The target is the RanBD1 domain of Ran-binding protein 3 from Pongo abelii.

Target sequence: KATARKCLLEKVEVITGEEAESNVLQMQCKLFVFDKTSQSWVERGRGLLRLNDMASTDDGTLQSRLVMRTQGSLRLILNTKLWAQMQIDKASEKSIRITAMDTEDQVVKVFLISASSKDTGQLYAALHHRILALRSRVEQE

Starting nanobody, numbered sequentially along the chain: QVQLVESGGGMVQPGGSLRLSCAASGFTFSKYVMSWVRRAPGKGPEWVSSISRSGGVTLYADSVKGRFTISRDNAKNTLYLQMNSLKPEDTALYYCAKLNIGANGGPDDWGQGTQVTVSS

Backbone model:
Amino acid sequence: KATARKCLLEKVEVITGEEAESNVLQMQCKLFVFDKTSQSWVERGRGLLRLNDMASTDDGTLQSRLVMRTQGSLRLILNTKLWAQMQIDKASEKSIRITAMDTEDQVVKVFLISASSKDTGQLYAALHHRILALRSRVEQE
Amino acid sequence: QVQLVESGGGMVQPGGSLRLSCAASGFTFSKYVMSWVRRAPGKGPEWVSSISRSGGVTLYADSVKGRFTISRDNAKNTLYLQMNSLKPEDTALYYCAKLNIGANGGPDDWGQGTQVTVSS
Repeated sequence: KATARKCLLEKVEVITGEEAESNVLQMQCKLFVFDKTSQSWVERGRGLLRLNDMASTDDGTLQSRLVMRTQGSLRLILNTKLWAQMQIDKASEKSIRITAMDTEDQVVKVFLISASSKDTGQLYAALHHRILALRSRVEQE
Repeated sequence: QVQLVESGGGMVQPGGSLRLSCAASGFTFSKYVMSWVRRAPGKGPEWVSSISRSGGVTLYADSVKGRFTISRDNAKNTLYLQMNSLKPEDTALYYCAKLNIGANGGPDDWGQGTQVTVSS
């Protein structure tokens, strides 16, 4: 592309590991984690959250994940596969609570995702779609 | 090519019932999880209910559990929502949604919506 040299900074492409995934939605949001010690929400960061789908096998078995990176620095602050027992709660018109794997210590924690009412509603619906699909596969006891 | 057409909305008094339908075409209906989502005036979308491919597994939002029943007829390519004990808070535009799956699936598909108005 010949136009990149005019008064523009050269853009560096970042390899995220998501390049082969199908992006279902992306949204600007704030992420908080519940800290049991302080009994309070601690902000992890702000940035772009992406919900991505992957086919994991030839039979079309659904795999999906939530990935979030901070604005600017692109530090990974959420990277969790969806799983059948994941808890999802619409805490308000502008927030969702989820149980998810914490990138910092690989322990399941409770997160709060805060965003616009439009984005929150879309994410809530998309997550429940996928959780139901996963629960349908794990129907045995 | 995917088409989702909702119907069955209308005006009803509190405590009343309505049955919504969603006619699906342009895809193999029985292979997809389906959902109902609603949008009240001035609010964002609110997920209502989802149903598995076969209809054997259902999920409901807490606000509608016990009052609404999602079902599907795969032979007729139709999704349903039976709404009982309707409240003014249920007033919204109700959409049928198709879950798209896999690396090339893209965003989920939505219908045009059918209006439900609950008022005395």

Every structure and every effect described here comes from computational prediction, not from measurement.

The first trial is A97T, at the base of the binder's CDR3, where alanine only grazes the target's His129. Predicted binding goes down, so the starting design remains the current lead. The variant has no reliable docked arrangement to inspect, but one possibility is that threonine's branched side chain is too bulky for this spot.

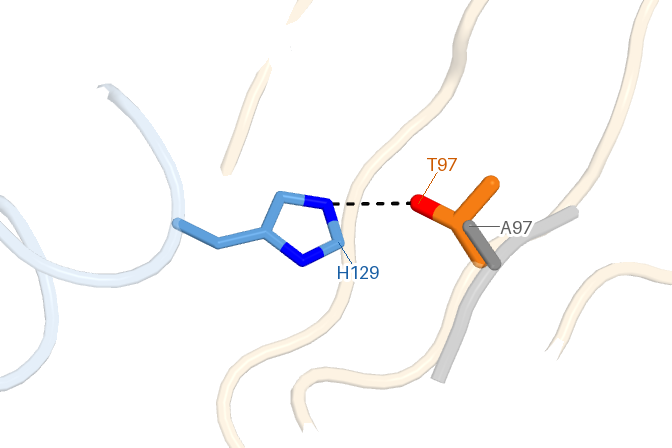
A97T beside target His129, with the old side chain in gray, the new one in orange and the target in blue. Each close-up shows one of several predicted models, with close polar atoms joined by dashes; the description keeps to bonds found in a majority of the models.

Trial 2 makes V57K in CDR2, replacing a valine that rests against the target's Leu132. The modeled complex suggests that this loosens binding, and the substitution is dropped. The binder can no longer be placed with confidence. A long, positively charged lysine may be a poor neighbor for the target's hydrophobic Leu132 and like-charged Arg135.

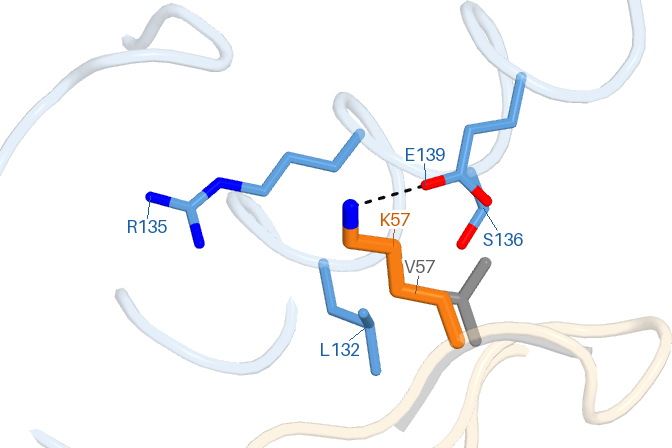
V57K with target Leu132, Arg135, Ser136 and Glu139.

Trial 3 makes L99S in CDR3, where leucine lies against the target's His129 and Arg130. This variant is predicted to be a stronger binder and becomes the current lead. Ser99 keeps the His129 contact, while the binder's Ile101 takes over the packing against Arg130 and the backbone of its Asn100 loses a hydrogen bond to that arginine. In CDR2, Ser52 replaces Ser50 against target Leu132, and Val57 reaches target Ser136. A small polar side chain probably suits the polar His129 and Arg130 better than leucine does, and lets the surrounding loops settle differently.

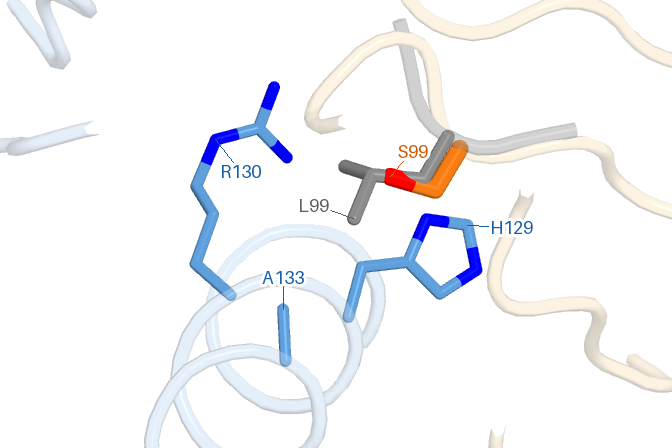
L99S with target His129, Arg130 and Ala133.

Trial 4 evaluates P107K, at a CDR3 proline that brushes the target's Asn23 and Val24. This binder is expected to bind much more weakly than the current lead, so proline stays. Lys107 makes only a glancing contact with Val24. Some contacts appear elsewhere, but the binder's Val33, Ser52 and Ile101 come away from target Ala133, Leu132 and Leu62, respectively. Proline restricts the backbone, so its likely job is to hold CDR3 in a shape that supports packing by other residues.

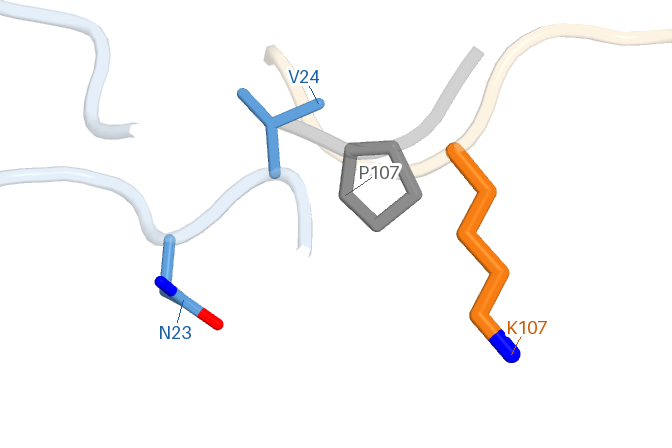
P107K with target Asn23 and Val24.

In trial 5 the binder is modified through V57S, removing the CDR2 valine that now touches target Leu132 and Ser136. Computed affinity holds about steady, and the current lead is retained. Ser57 trades that packing for a hydrogen bond to target Glu139, while the binder's Ser52 and Ser54 lose their side-chain bonds to the same glutamate. The gains and losses plausibly cancel. Since valine can be spared, the earlier setback with lysine probably reflects its length or charge.

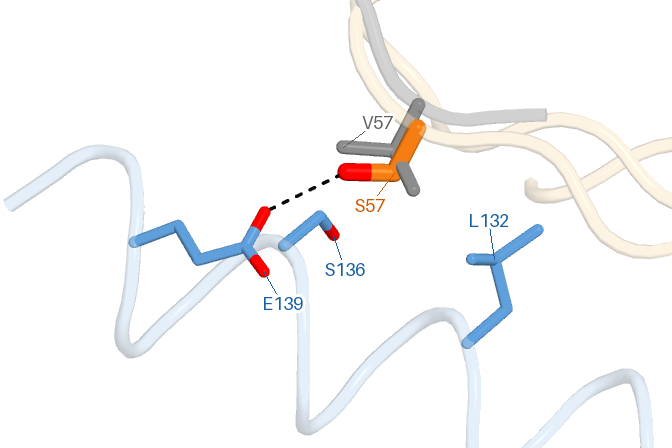
V57S with target Leu132, Ser136 and Glu139.

Trial 6 makes G55S, at a CDR2 glycine just within reach of target Glu139. The change seems to help predicted binding, and it joins L99S in the current lead. Ser55 also only skims Glu139, and the binder's Val57 loses its contact with target Ser136. The contacts do not explain the gain, though serine is less flexible than glycine and may steady the loop.

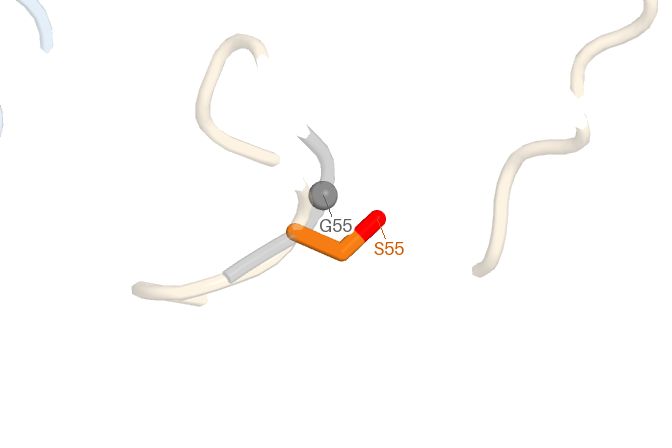
G55S, with no target residue close enough to be drawn.

Trial 7 makes G56N at the neighboring glycine, whose backbone hydrogen-bonds to target Glu139. Modeled binding goes down sharply, and glycine is kept. Asn56 lies against Glu139 and bonds to it through its side chain, but the backbone of the binder's Ser54 lets go of that glutamate. Despite some gains elsewhere, the binder's Val33 also leaves target His129, and its Ser52 leaves target Leu132. Asparagine may make its own bond at the cost of shifting the loop out of a better arrangement.

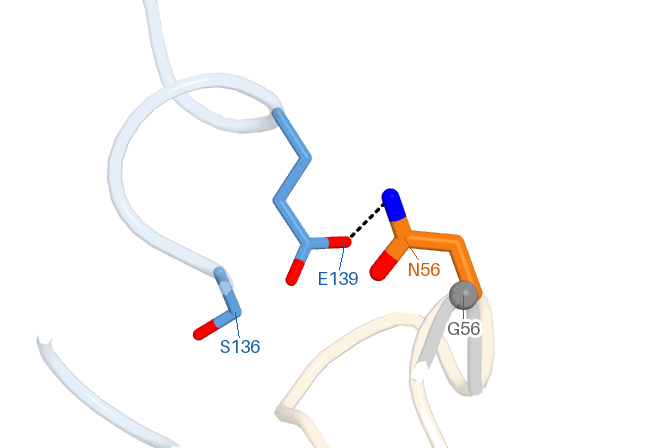
G56N with target Ser136 and Glu139.

Trial 8 makes V33M in CDR1, where valine nestles among His129, Leu132 and Ala133 on a target helix. The modeling suggests that this greatly loosens binding, and the current lead stands. No trustworthy placement of the variant emerges. Valine is short and branched, and the longer methionine probably cannot fit the same space without pushing the helix away, even though both are hydrophobic.

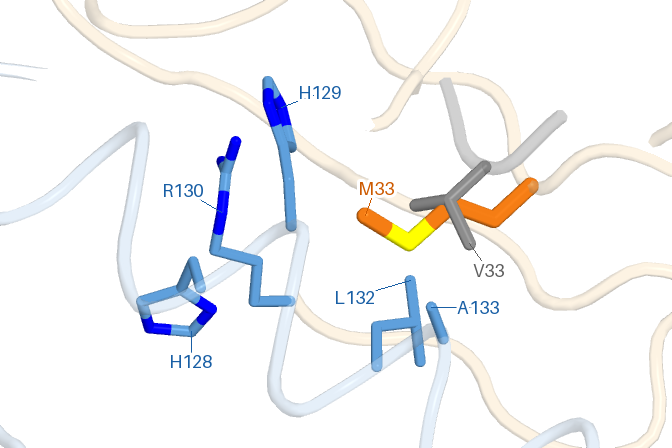
V33M with target His128, His129, Arg130, Leu132 and Ala133.

Trial 9 makes S54Y in CDR2, where serine touches target Glu139 and hydrogen-bonds to it through both backbone and side chain. The variant is a stronger predicted binder, so the current lead now carries L99S, G55S and S54Y. Tyr54 gives up the side-chain bond but keeps the backbone one, and it spreads across target Glu139, Gln140 and Glu141. The backbones of the binder's Ser55 and Pro45 gain hydrogen bonds to target Glu139 and Lys90, respectively, and its Arg53 bonds to the backbone of target Arg137. The broad aromatic ring likely gives the tail of the target domain a surface to lie on.

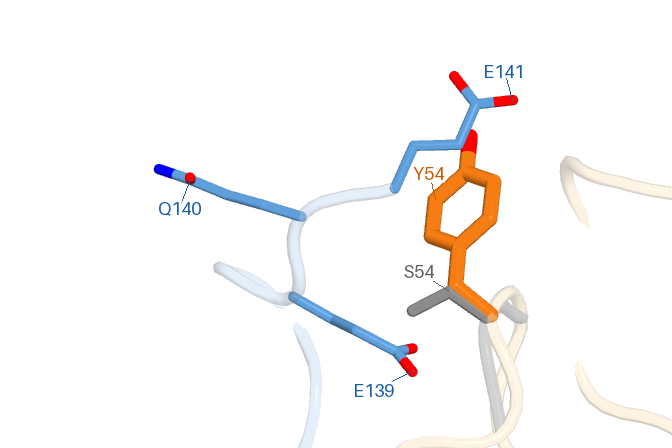
S54Y with target Glu139, Gln140 and Glu141.

Trial 10 evaluates S50N, at a CDR2 serine in light contact with target His128, His129 and Leu132. This binder is computed to bind far more weakly than the current lead and is set aside. Asn50 hydrogen-bonds to the backbone of His128 and presses against Leu132, which looks attractive locally. However, the binder's Arg53 loses its bonds to target Arg137 and Glu139, and its Asn104 loses the bond to target Ser22. A larger residue so close to the helix may act as a wedge, disturbing contacts farther away.

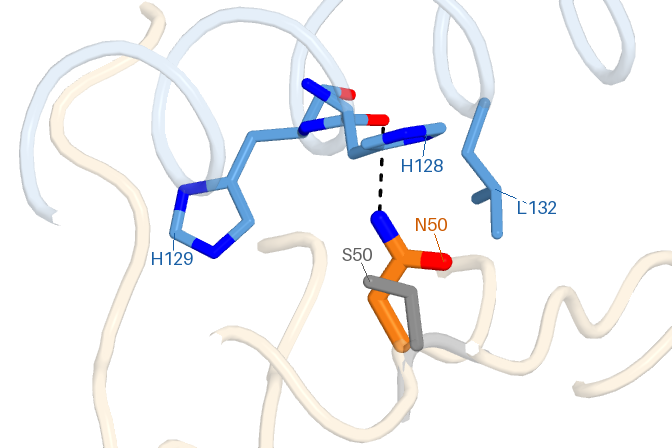
S50N with target His128, His129 and Leu132.

In trial 11 the binder is modified through L59Y, at a CDR2 leucine that sits against target Leu132. Its predicted affinity falls steeply, so leucine stays. The complex is too uncertain for new contacts to be read. Leucine against leucine is a good hydrophobic match, and a rigid, larger ring with a polar tip may not fit beside the helix.

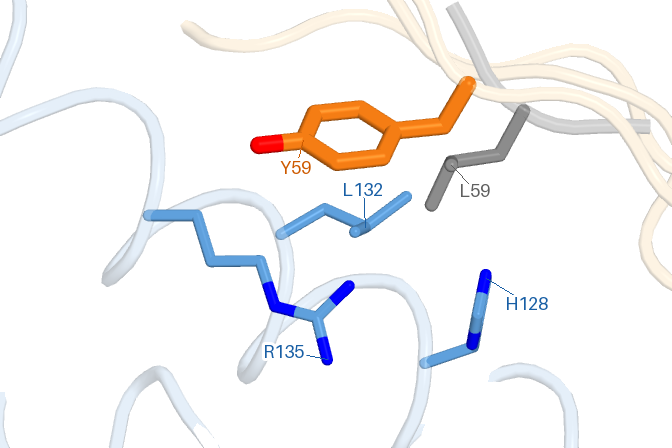
L59Y with target His128, Leu132 and Arg135.

Trial 12 makes D108Q in CDR3. The aspartate touches and hydrogen-bonds to target His129, and it forms a salt bridge with target Arg130. Expected binding goes down by a wide margin, and the substitution is discarded. No dependable binding geometry is found. Glutamine can still form hydrogen bonds, but it is longer and neutral, which suggests that aspartate's charge, its short reach or both are important.

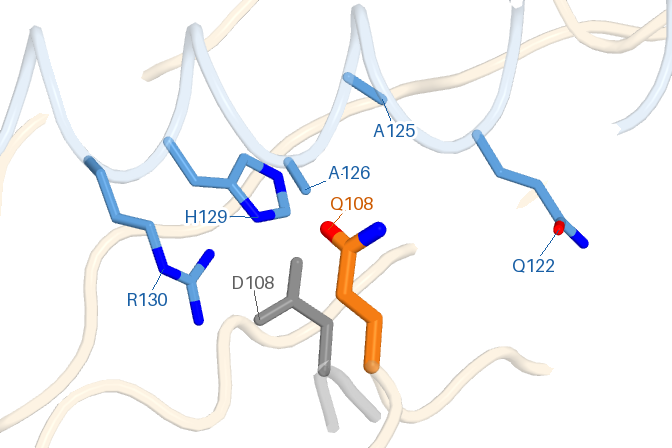
D108Q with target Gln122, Ala125, Ala126, His129 and Arg130.

Trial 13 makes D108Y, replacing the same partner of target His129 and Arg130 with an aromatic residue. The modeling points to much looser binding, and Asp108 is retained. Again the binder's position is uncertain. Tyrosine and glutamine differ greatly in shape, yet neither can form the salt bridge, so its loss is the simplest explanation for both results.

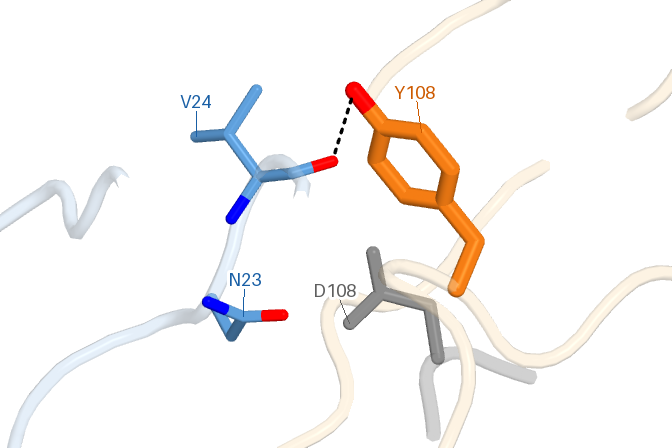
D108Y with target Asn23 and Val24, the old binder overlaid on the new pose.

Trial 14 makes S55G, restoring the original glycine now that Tyr54 is next door and the Ser55 backbone hydrogen-bonds to target Glu139. This variant is predicted to be a weaker binder than the current lead, so serine is carried forward. Gly55 has no consistent contact with the target. Although other contacts form, the binder's Ser52, Arg53 and Pro45 lose hydrogen bonds to target Glu139, Arg137 and Lys90, respectively. As in trial 6, the result fits the idea that serine helps by organizing the loop.

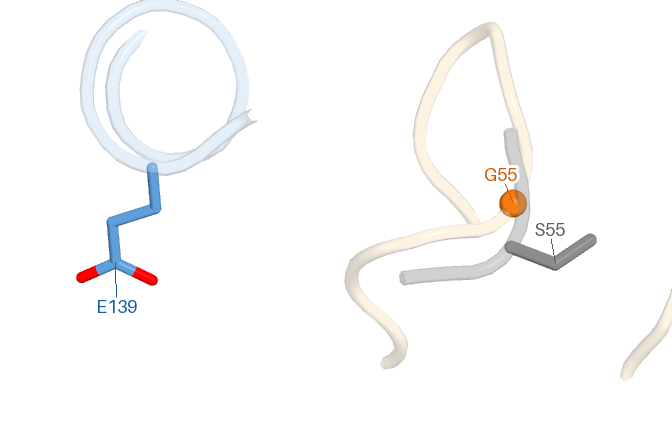
S55G with target Glu139.

Trial 15 evaluates G56Y, at the CDR2 glycine that offers its backbone to target Glu139. This binder is modeled to bind about as strongly as the current lead, which is left unchanged. Tyr56 leans on Glu139 and hydrogen-bonds to the backbone of target Gln140, and the binder's Lys43 gains a salt bridge with target Glu93. In exchange, the backbones of binder residues Arg53, Ser55 and Tyr56 no longer bond to Glu139, apparently an even trade. There is room for a large side chain here, at least alongside Tyr54, so size alone is unlikely to explain the asparagine result.

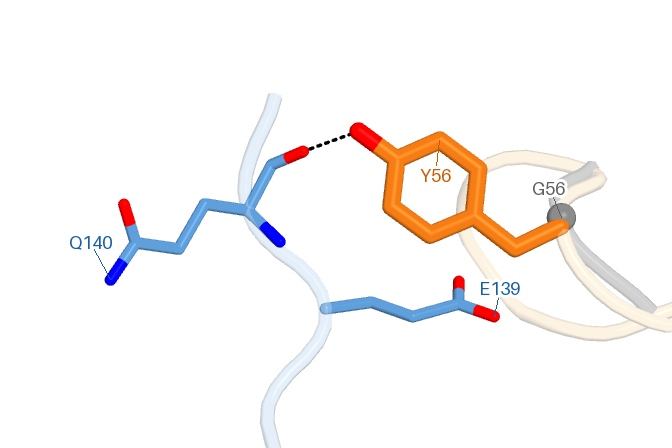
G56Y with target Glu139 and Gln140.

In trial 16 the binder is modified through N104S, at a CDR3 asparagine whose backbone hydrogen-bonds to target Ser22. Predicted affinity holds roughly steady, and the substitution is not adopted. Ser104 makes no lasting contact, but the backbones of the binder's Ala103 and Gly106 take up bonds to Ser22, with Gly106 releasing target Asp53. This stretch seems able to reach Ser22 in more than one way, which may be why the side chain matters little.

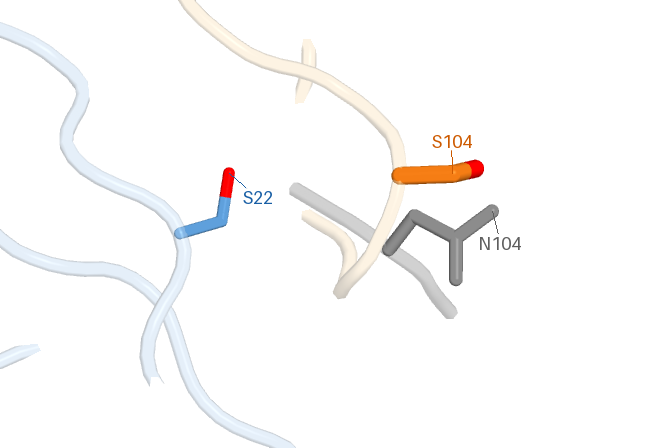
N104S with target Ser22.

The best design overall carries S54Y, G55S and L99S. It is predicted to bind far better than the starting nanobody, and its interface is modeled with confidence.

Final sequence: QVQLVESGGGMVQPGGSLRLSCAASGFTFSKYVMSWVRRAPGKGPEWVSSISRYSGVTLYADSVKGRFTISRDNAKNTLYLQMNSLKPEDTALYYCAKSNIGANGGPDDWGQGTQVTVSS

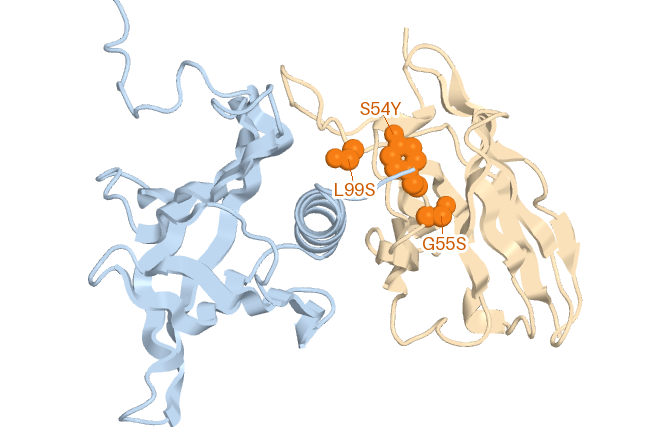
The whole final complex, with the target in pale blue, the binder in pale orange and the side chains from S54Y, G55S and L99S as orange spheres.

The predictions favor a binder that fits closely against the target helix bearing His129, Arg130, Leu132 and Ala133. On the binder, that means compact hydrophobic side chains at Val33 and Leu59, small residues at Ser50, Ala97 and Ser99, and a short acidic one at Asp108 to pair with the target's Arg130. The binder's Ser35, Pro45 and Trp47 also meet this helix, though no trial tests them.

At the target's tail, from Glu139 to Glu141, the predictions favor a CDR2 whose backbone gathers around Glu139, with aromatic Tyr54 supplying surface and Ser55 preferred to glycine. In CDR3, Pro107 appears worth keeping for loop shape. There is some latitude for tyrosine at binder position 56 and serine at 57 or 104, none of which brings a computed gain. The substitutions to avoid are those that add bulk against the helix, remove the charge of Asp108, put lysine at 57 or 107, or put asparagine at 50 or 56, where a new hydrogen bond comes with the loss of established contacts.